# Mutating a helical minibinder against an Actinomadura RloB domain protein

Target, an RloB domain-containing protein from Actinomadura (possibly a single domain of it): MLIVCEGEVTEVEYFEGITRLYRAPTVKVECVGKGRDPLKTVNHALRLRENSEKAARSKRDSFLKIDHVWCVVDVDDHTTLDGALRLAKRNDVHLIVSNPCFEIWLLWHYQDFASQTNRFDLPKKLDGHIPGYSKKKAIPTGFPFGEAEHSAAKKRALCCDPQHDAPCRQGRNPSSNVWLAVEAVRGEGRKP

Starting minibinder, 63 residues: SEIIEILRRIIERLRRIEERLQEELKKADGDDAHETRSRIWKVKHAIWIFEWALEDAERAAAQ

Folding the sequences together gives this model.
């Protein structure tokens, strides 16, 4: 399982934390590394899948083959999202979209929030739960990754947009389908 | 127990290796950065495996 994140810090640390918690060693987390662009993120994921398939054939090692590809992107400030949605759907990439940004998913681990918002306000609201978040964009070691907090966050996400329940959809502001990727990582892991 | 202490020492050594690789990554460019990221991923993955073993050993000792 490959997860390709648009950002270098926040999303990578989040999915590494989930992978560690659920003991899912077959999950690889990557990032694009240079700016935020949904279409570049999907294209990078496709290149990584293609390279993995070539390596698996060349070395005759099916363990190198990537079975499932996930991309994690934001809506806010990007004009390439429509192209990314189409490309991901055509190429069997699970495109996960947070509207306006990934921080809405993080915030729902701590509180209810259903108001329309933007990528500038959400990190500041997270400062109340994660001191210094808006500066560092880092996931603390004490982040509430547990099943109860996940279930609450998923419920909050679905209450905001019940139709944002599948990959390759933009969703309303606020919405996120990140829980789909989290539950896929749990399926790769050792059962508690 | 001796197993718990051995696992803690292995994890500590691996964390020091990761720290060194993270510092190397700050100075790397191009192909060197890619190779260093690959090494960091392998070290992180090893740390997680030993942490899971440590958690299991600690849980068993508490029973």

The target site included a helix bearing Val12, Glu16, Thr19 and Arg20, a loop from Arg23 to Thr26, and a strand from Val27 to Cys31. Glu8, Val32, Lys34 and His44 also belonged to it. The binder had two helices joined by a short loop, and all mutations refer to the binder.

Every structure and outcome here was predicted by a model, and none was measured in an experiment.

## 1. E51S/E55K/D56Y

E51S/E55K/D56Y came out behind the starting design in the prediction. It replaced acidic side chains late in helix 2 with a small polar, a basic and an aromatic one. Neither sequence could be placed reliably on the target, so contacts could not explain the difference. The starting design was kept.

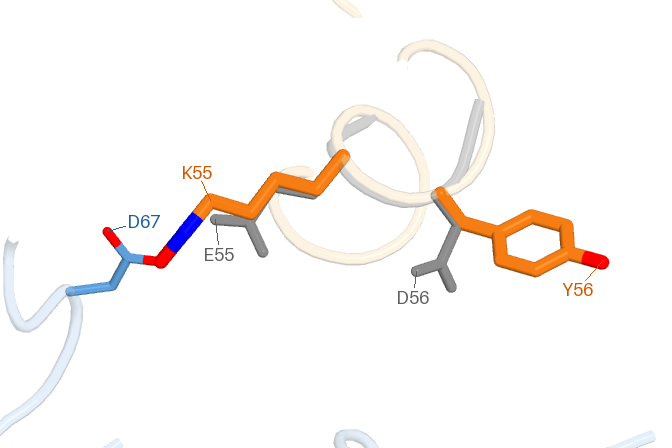
D56Y and E55K with target Asp67, the old binder laid onto the new pose; in the close-ups, old side chains are gray, new ones orange and target residues blue. Dashes in these pictures mark polar contacts in a single prediction; the text counts only contacts that most of the models share.

## 2. H34Q/K42N/H45R

With H34Q/K42N/H45R, all in helix 2, predicted affinity increased. The binder now settled into a defined position, with Arg45 resting against target Pro25 and hydrogen bonding to its backbone. Arginine's long arm can cover a proline ring while its tip reaches a carbonyl. Gln34 and Asn42 made no lasting contact here, although the gain could not be assigned to any one mutation. This became the best design so far.

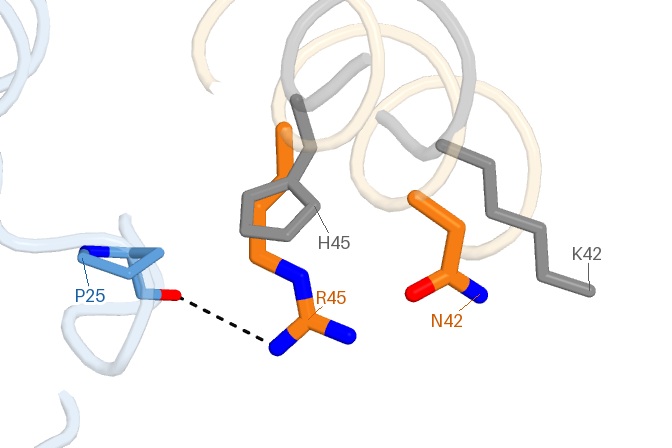
H45R and K42N, shown with target Pro25.

## 3. R45K/E51D/E55V

The predicted effect of R45K/E51D/E55V was negative, and the binder's placement became uncertain. Before these helix 2 mutations, Arg45 had held target Pro25, while Glu51 and Glu55 formed salt bridges with target Arg20 and Arg23. Lysine offers fewer hydrogen-bond donors than arginine, aspartate has less reach than glutamate, and valine has no charge. Any of these could have mattered.

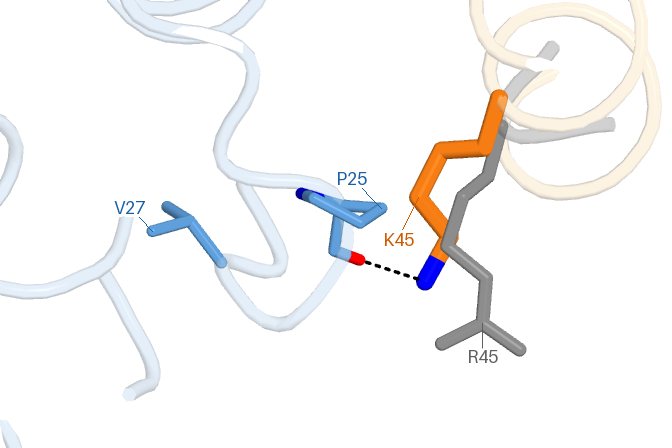
R45K, shown with target Pro25 and Val27.

## 4. I49T/E51R/E55V

I49T/E51R/E55V was strongly disfavored by the calculation, which found no dependable binding mode. Ile49, in helix 2, had lain against target Pro25, and threonine offered less nonpolar surface. The other mutations removed the acids paired with target Arg20 and Arg23, and E51R probably added repulsion from Arg20.

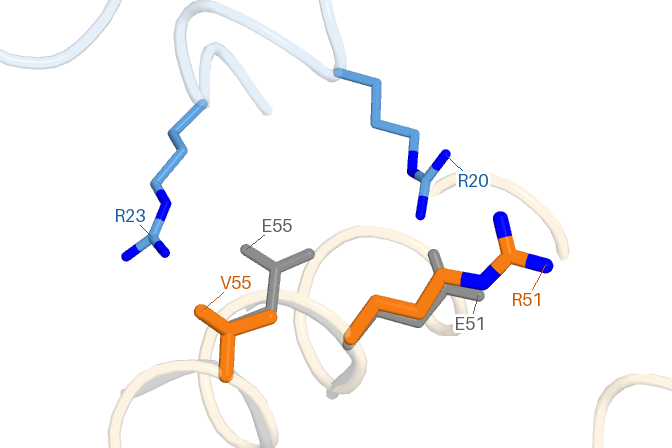
E51R and E55V with target Arg20 and Arg23, the mutant laid onto the earlier design's pose.

## 5. I4M/R37H

I4M/R37H was predicted to stabilize the complex substantially. Position 4, in helix 1, stayed clear of the target. In helix 2, Arg37 had lacked a regular partner, whereas His37 hydrogen bonded to target Glu8 and nestled against Glu8 and Cys31.

Nearby, binder Gln34 gained a hydrogen bond to the backbone of target Val32, and binder Ser38 bonded to target Lys28 through both backbone and side chain. Binder Trp52 lost its bond to the backbone of target Arg20. The compact imidazole may have let this end of the helix sit closer, though it was not tested apart from I4M. Both mutations were carried forward.

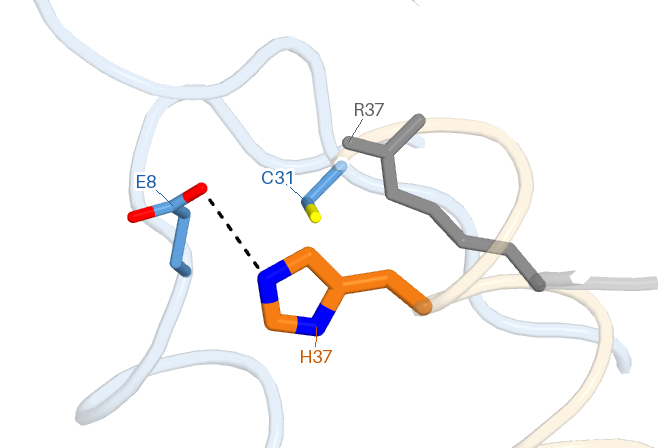
R37H, shown with target Glu8 and Cys31.

## 6. S38P/R45Y/D56E

Predicted affinity decreased sharply with S38P/R45Y/D56E, and the model could no longer position the binder with confidence. Along helix 2, Ser38 had hydrogen bonded to target Lys28 and Glu30, Arg45 to the backbone of Pro25 and Val27, and Asp56 had paired with Arg23. Proline lacks a hydroxyl and disrupts helices, while tyrosine cannot reproduce arginine's spread of donors. D56E looked milder, but its share was unknown.

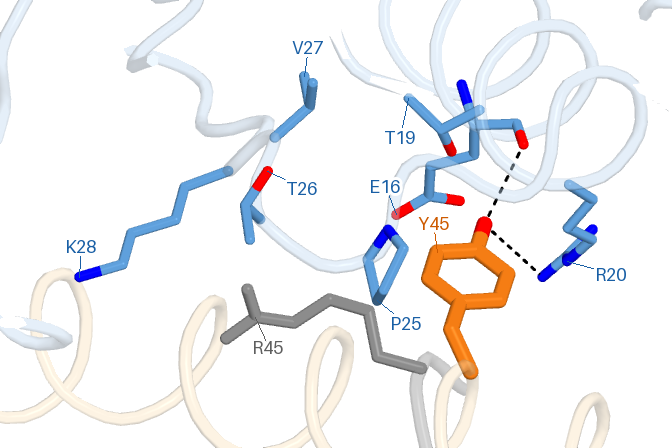
R45Y, shown with target residues including Thr19, Pro25, Val27 and Lys28.

## 7. I6R/E24R/A46S

I6R/E24R/A46S came out ahead in the prediction. Positions 6 and 24 in helix 1 and 46 in helix 2 had no persistent target contact before or after. The one interface difference was that binder Arg45 no longer sat close to the like charge of target Lys28. That may have helped, but the contacts did not show how these mutations caused it. This mutant became the best design so far.

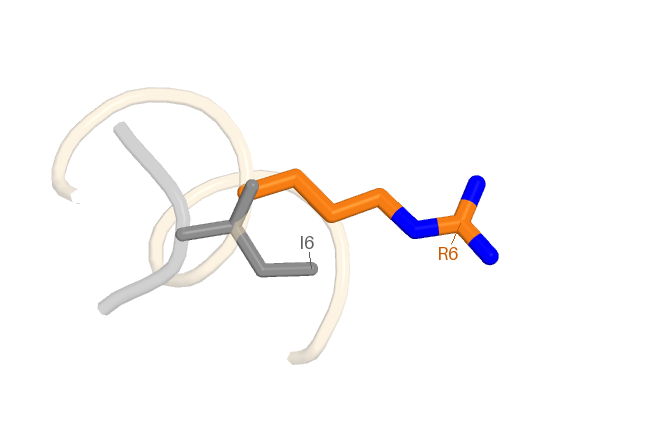
I6R, with no target residue near enough to draw.

## 8. D29S/Q34E/R45A

D29S/Q34E/R45A was predicted to destabilize the complex considerably. In the binder loop, Ser29 gave up the faint contact of Asp29 with target Lys34. Glu34 still leaned on target Val32 but lost Gln34's backbone hydrogen bond and its contact with His44, plausibly because a carboxylate cannot donate to a carbonyl. Ala45 was too short to reach target Pro25 or Val27.

The loss spread to unmutated residues: binder His37 stopped bonding to target Glu8, and Ser38 lost its backbone bond with Lys28.

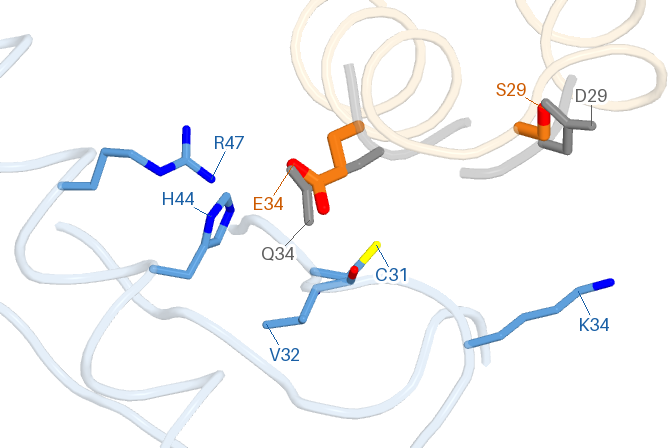
Q34E and D29S, shown with target Cys31, Val32, Lys34, His44 and Arg47.

## 9. E12A/R15E/I49M

E12A/R15E/I49M left predicted affinity essentially unchanged. Positions 12 and 15, in helix 1, did not engage the target with either side chain. In helix 2, Met49 covered target Pro25 as Ile49 had, suggesting that this contact accepted more than one nonpolar shape. The mutations were not kept.

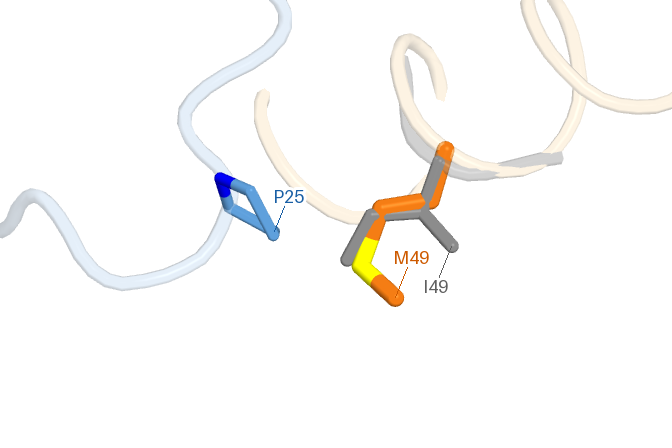
I49M, shown with target Pro25.

## 10. R39K/F50H

The predicted effect of R39K/F50H was about neutral. Both positions lay in helix 2, next to interface residues in sequence, yet neither held on to the target before or after. That probably explained the tolerance, even for a more polar ring at 50. The best design so far stayed the same.

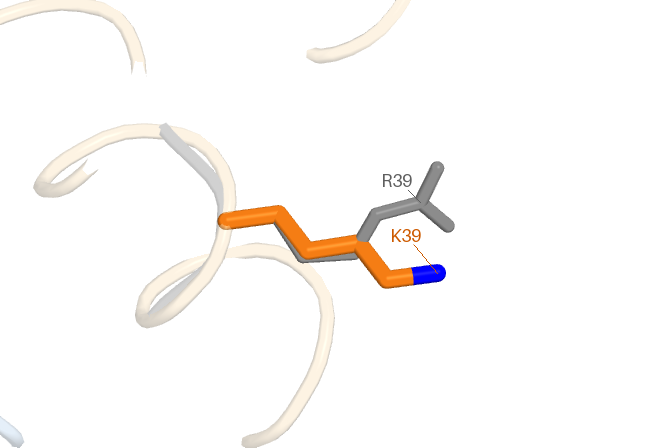
R39K, with no target residue close enough to show.

## 11. Q34H/S38G/R45H

Q34H/S38G/R45H fell far behind in the prediction and had no well-defined placement. It restored the starting histidines in helix 2, replacing the side chains that had bonded to the backbone of target Val32 and Val27. Histidine likely lacked the reach or geometry for those bonds. Gly38 also removed the hydroxyl serving target Lys28 and Glu30, and may have loosened the helix.

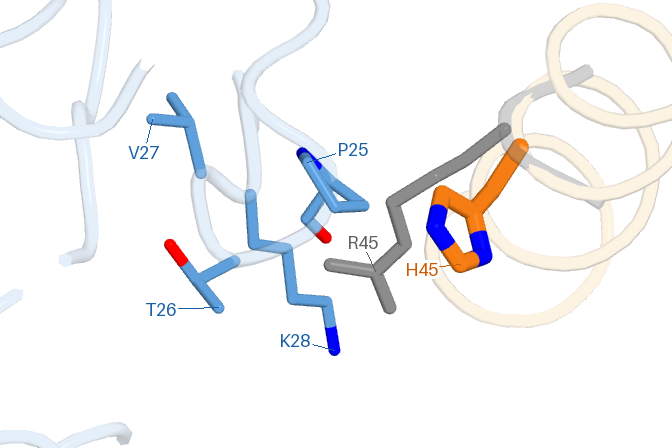
R45H, shown with target Pro25, Thr26, Val27 and Lys28.

## 12. D29Q/Q34V/H37A

The calculation heavily disfavored D29Q/Q34V/H37A. Gln29, in the loop, lost the marginal contact with target Lys34. Val34 could not hydrogen bond to target Val32 as glutamine had, and only grazed Cys31, Val32, Gly33 and His44. Ala37 kept none of histidine's contacts with target Glu8 and Cys31. Small nonpolar side chains seemed to leave the start of helix 2 poorly attached.

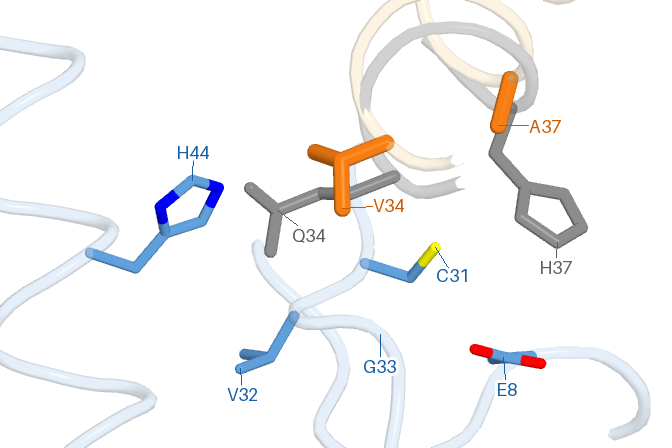
Q34V and H37A, shown with target Glu8, Cys31, Val32, Gly33 and His44.

## 13. Q34Y/S38Q/E55Y

For Q34Y/S38Q/E55Y, predicted affinity decreased greatly and the binding mode became unclear. Gln34 and Ser38 had hydrogen bonded along the target segment from Lys28 to Val32, where larger side chains may have crowded the fit. At the far end of helix 2, Tyr55 removed a charge that had paired with target Arg23.

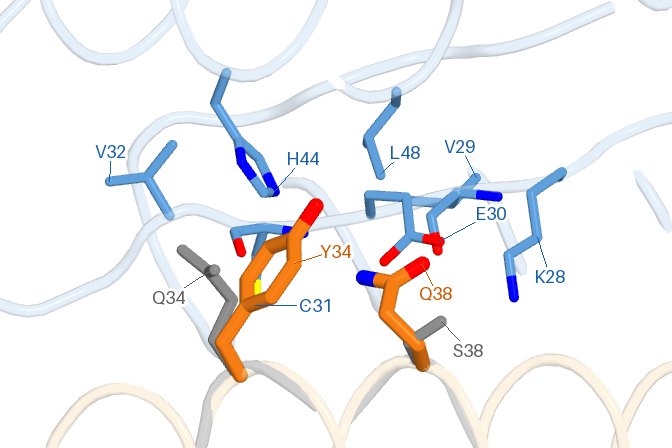
Q34Y and S38Q with target Lys28 through Val32, His44 and Leu48, the mutant laid onto the earlier design's pose.

## 14. Q34T/H37W/E51F

Q34T/H37W/E51F had a large negative predicted effect, and the binder shifted on the target. Thr34 touched target Asn51 instead of Val32 and His44. Trp37 left Glu8 and Cys31, hydrogen bonding to target Glu30 and lying against Leu48 and Ser52. Phe51 still touched target Arg20 but could not form a salt bridge.

Binder Arg45 picked up target Phe63, and Trp52 gained contact with Ala24 and a bond to the Arg20 backbone. However, binder Ser38 lost its hydrogen bonds with target Lys28 and Glu30. The new contacts apparently did not make up for the old polar network.

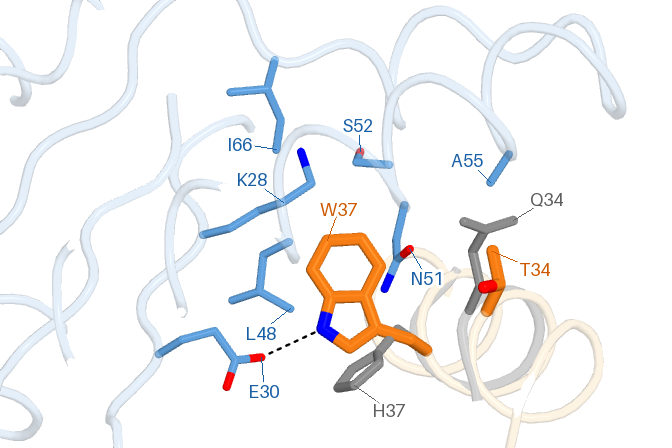
H37W and Q34T with target residues including Glu30, Leu48, Asn51 and Ser52, the old binder laid onto the new pose.

## 15. Q34K/D56R

Q34K/D56R was predicted to destabilize the complex severely, leaving no trustworthy placement. It put positive charges toward both ends of helix 2. Lys34 replaced the neutral amide bonded to target Val32, in a region near target Lys40. Arg56 replaced an acid paired with target Arg23. Repulsion was plausible at either end.

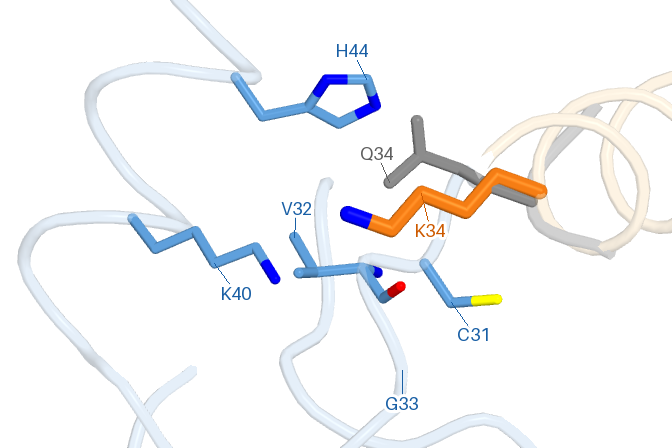
Q34K with target Cys31, Val32, Gly33, Lys40 and His44, the mutant laid onto the earlier design's pose.

## 16. D29E/D56L

D29E/D56L came out far behind in the prediction, with the binder's position unresolved. The loop mutation preserved the charge of a residue that had only brushed target Lys34. Leu56, in helix 2, could not keep the salt bridge with target Arg23. That made D56L the likelier cause, though it was not tested alone.

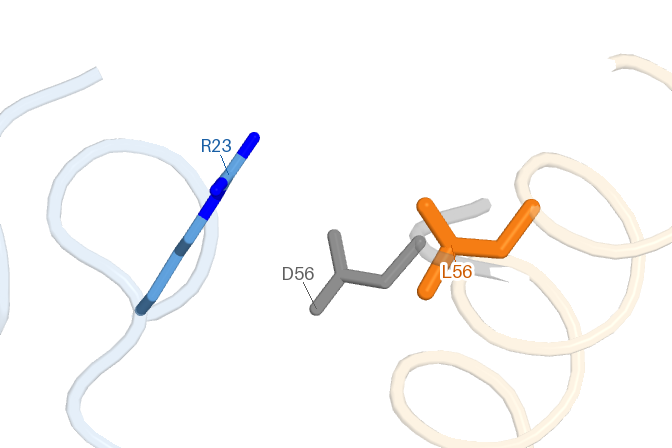
D56L, shown with target Arg23.

## 17. G30S/Q34F

With G30S/Q34F, predicted affinity decreased markedly. Phe34 lay against target Val32, Gly33 and His44 but lacked glutamine's hydrogen bond to the Val32 backbone, suggesting that covering the surface was not enough. Ser30 lost the light contact of Gly30 with target Lys34 and may also have strained the binder loop.

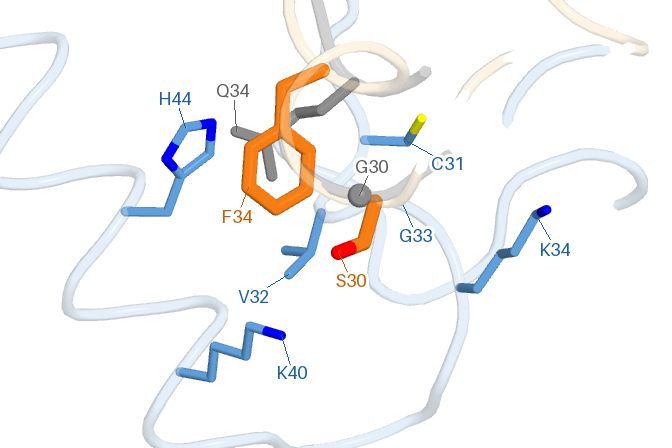
Q34F and G30S, shown with target Cys31 through Lys34, Lys40 and His44.

## What the predictions favored

The best design overall was mutant 7, carrying I4M/I6R/E24R/H34Q/R37H/K42N/H45R/A46S. It came out far ahead of the start in the prediction, with a confidently modelled interface.

Final sequence: SEIMERLRRIIERLRRIEERLQERLKKADGDDAQETHSRIWNVKRSIWIFEWALEDAERAAAQ

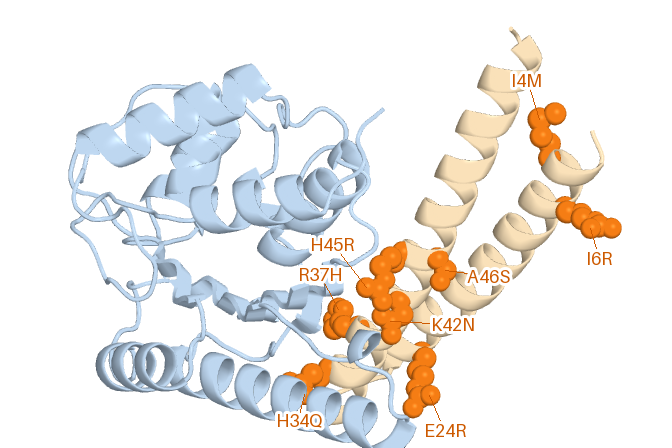
The whole final complex, with the target pale blue, the binder pale orange and side chains that differ from the start as orange spheres.

The predictions favored one face of helix 2 running along the site, with precise hydrogen bonding at its start. Binder Gln34 supplied a neutral amide to the backbone of target Val32, His37 a compact polar ring for Glu8 and Cys31, and Ser38 a small hydroxyl for Lys28 and Glu30. Asn42 also bonded to target Lys28.

In the middle, binder Trp41 covered target Val12, Glu16, Thr19 and Val27 through Val29, and bonded to the Val27 backbone. Trp48 lay over target Glu16, Thr19 and Arg20, Trp52 over Arg20, Arg23 and Pro25, and Lys44 formed a salt bridge with Glu16. These positions were never mutated, so only their contacts supported their importance. Position 45 favored arginine, reaching target Pro25 and the Val27 backbone, while 49 accepted isoleucine or methionine against Pro25.

At the far end, the predictions favored acids: binder Glu51 for target Arg20, and Glu55 and Asp56 for Arg23. Binder Arg59 remained near the like charge of Arg23, an untested place for improvement.

The patterns to avoid were removing or reversing those acids, replacing Gln34 or Arg45, and greatly changing side-chain size at 37 or 38. Because mutations always came in groups, these patterns were better supported than the effect of any single substitution.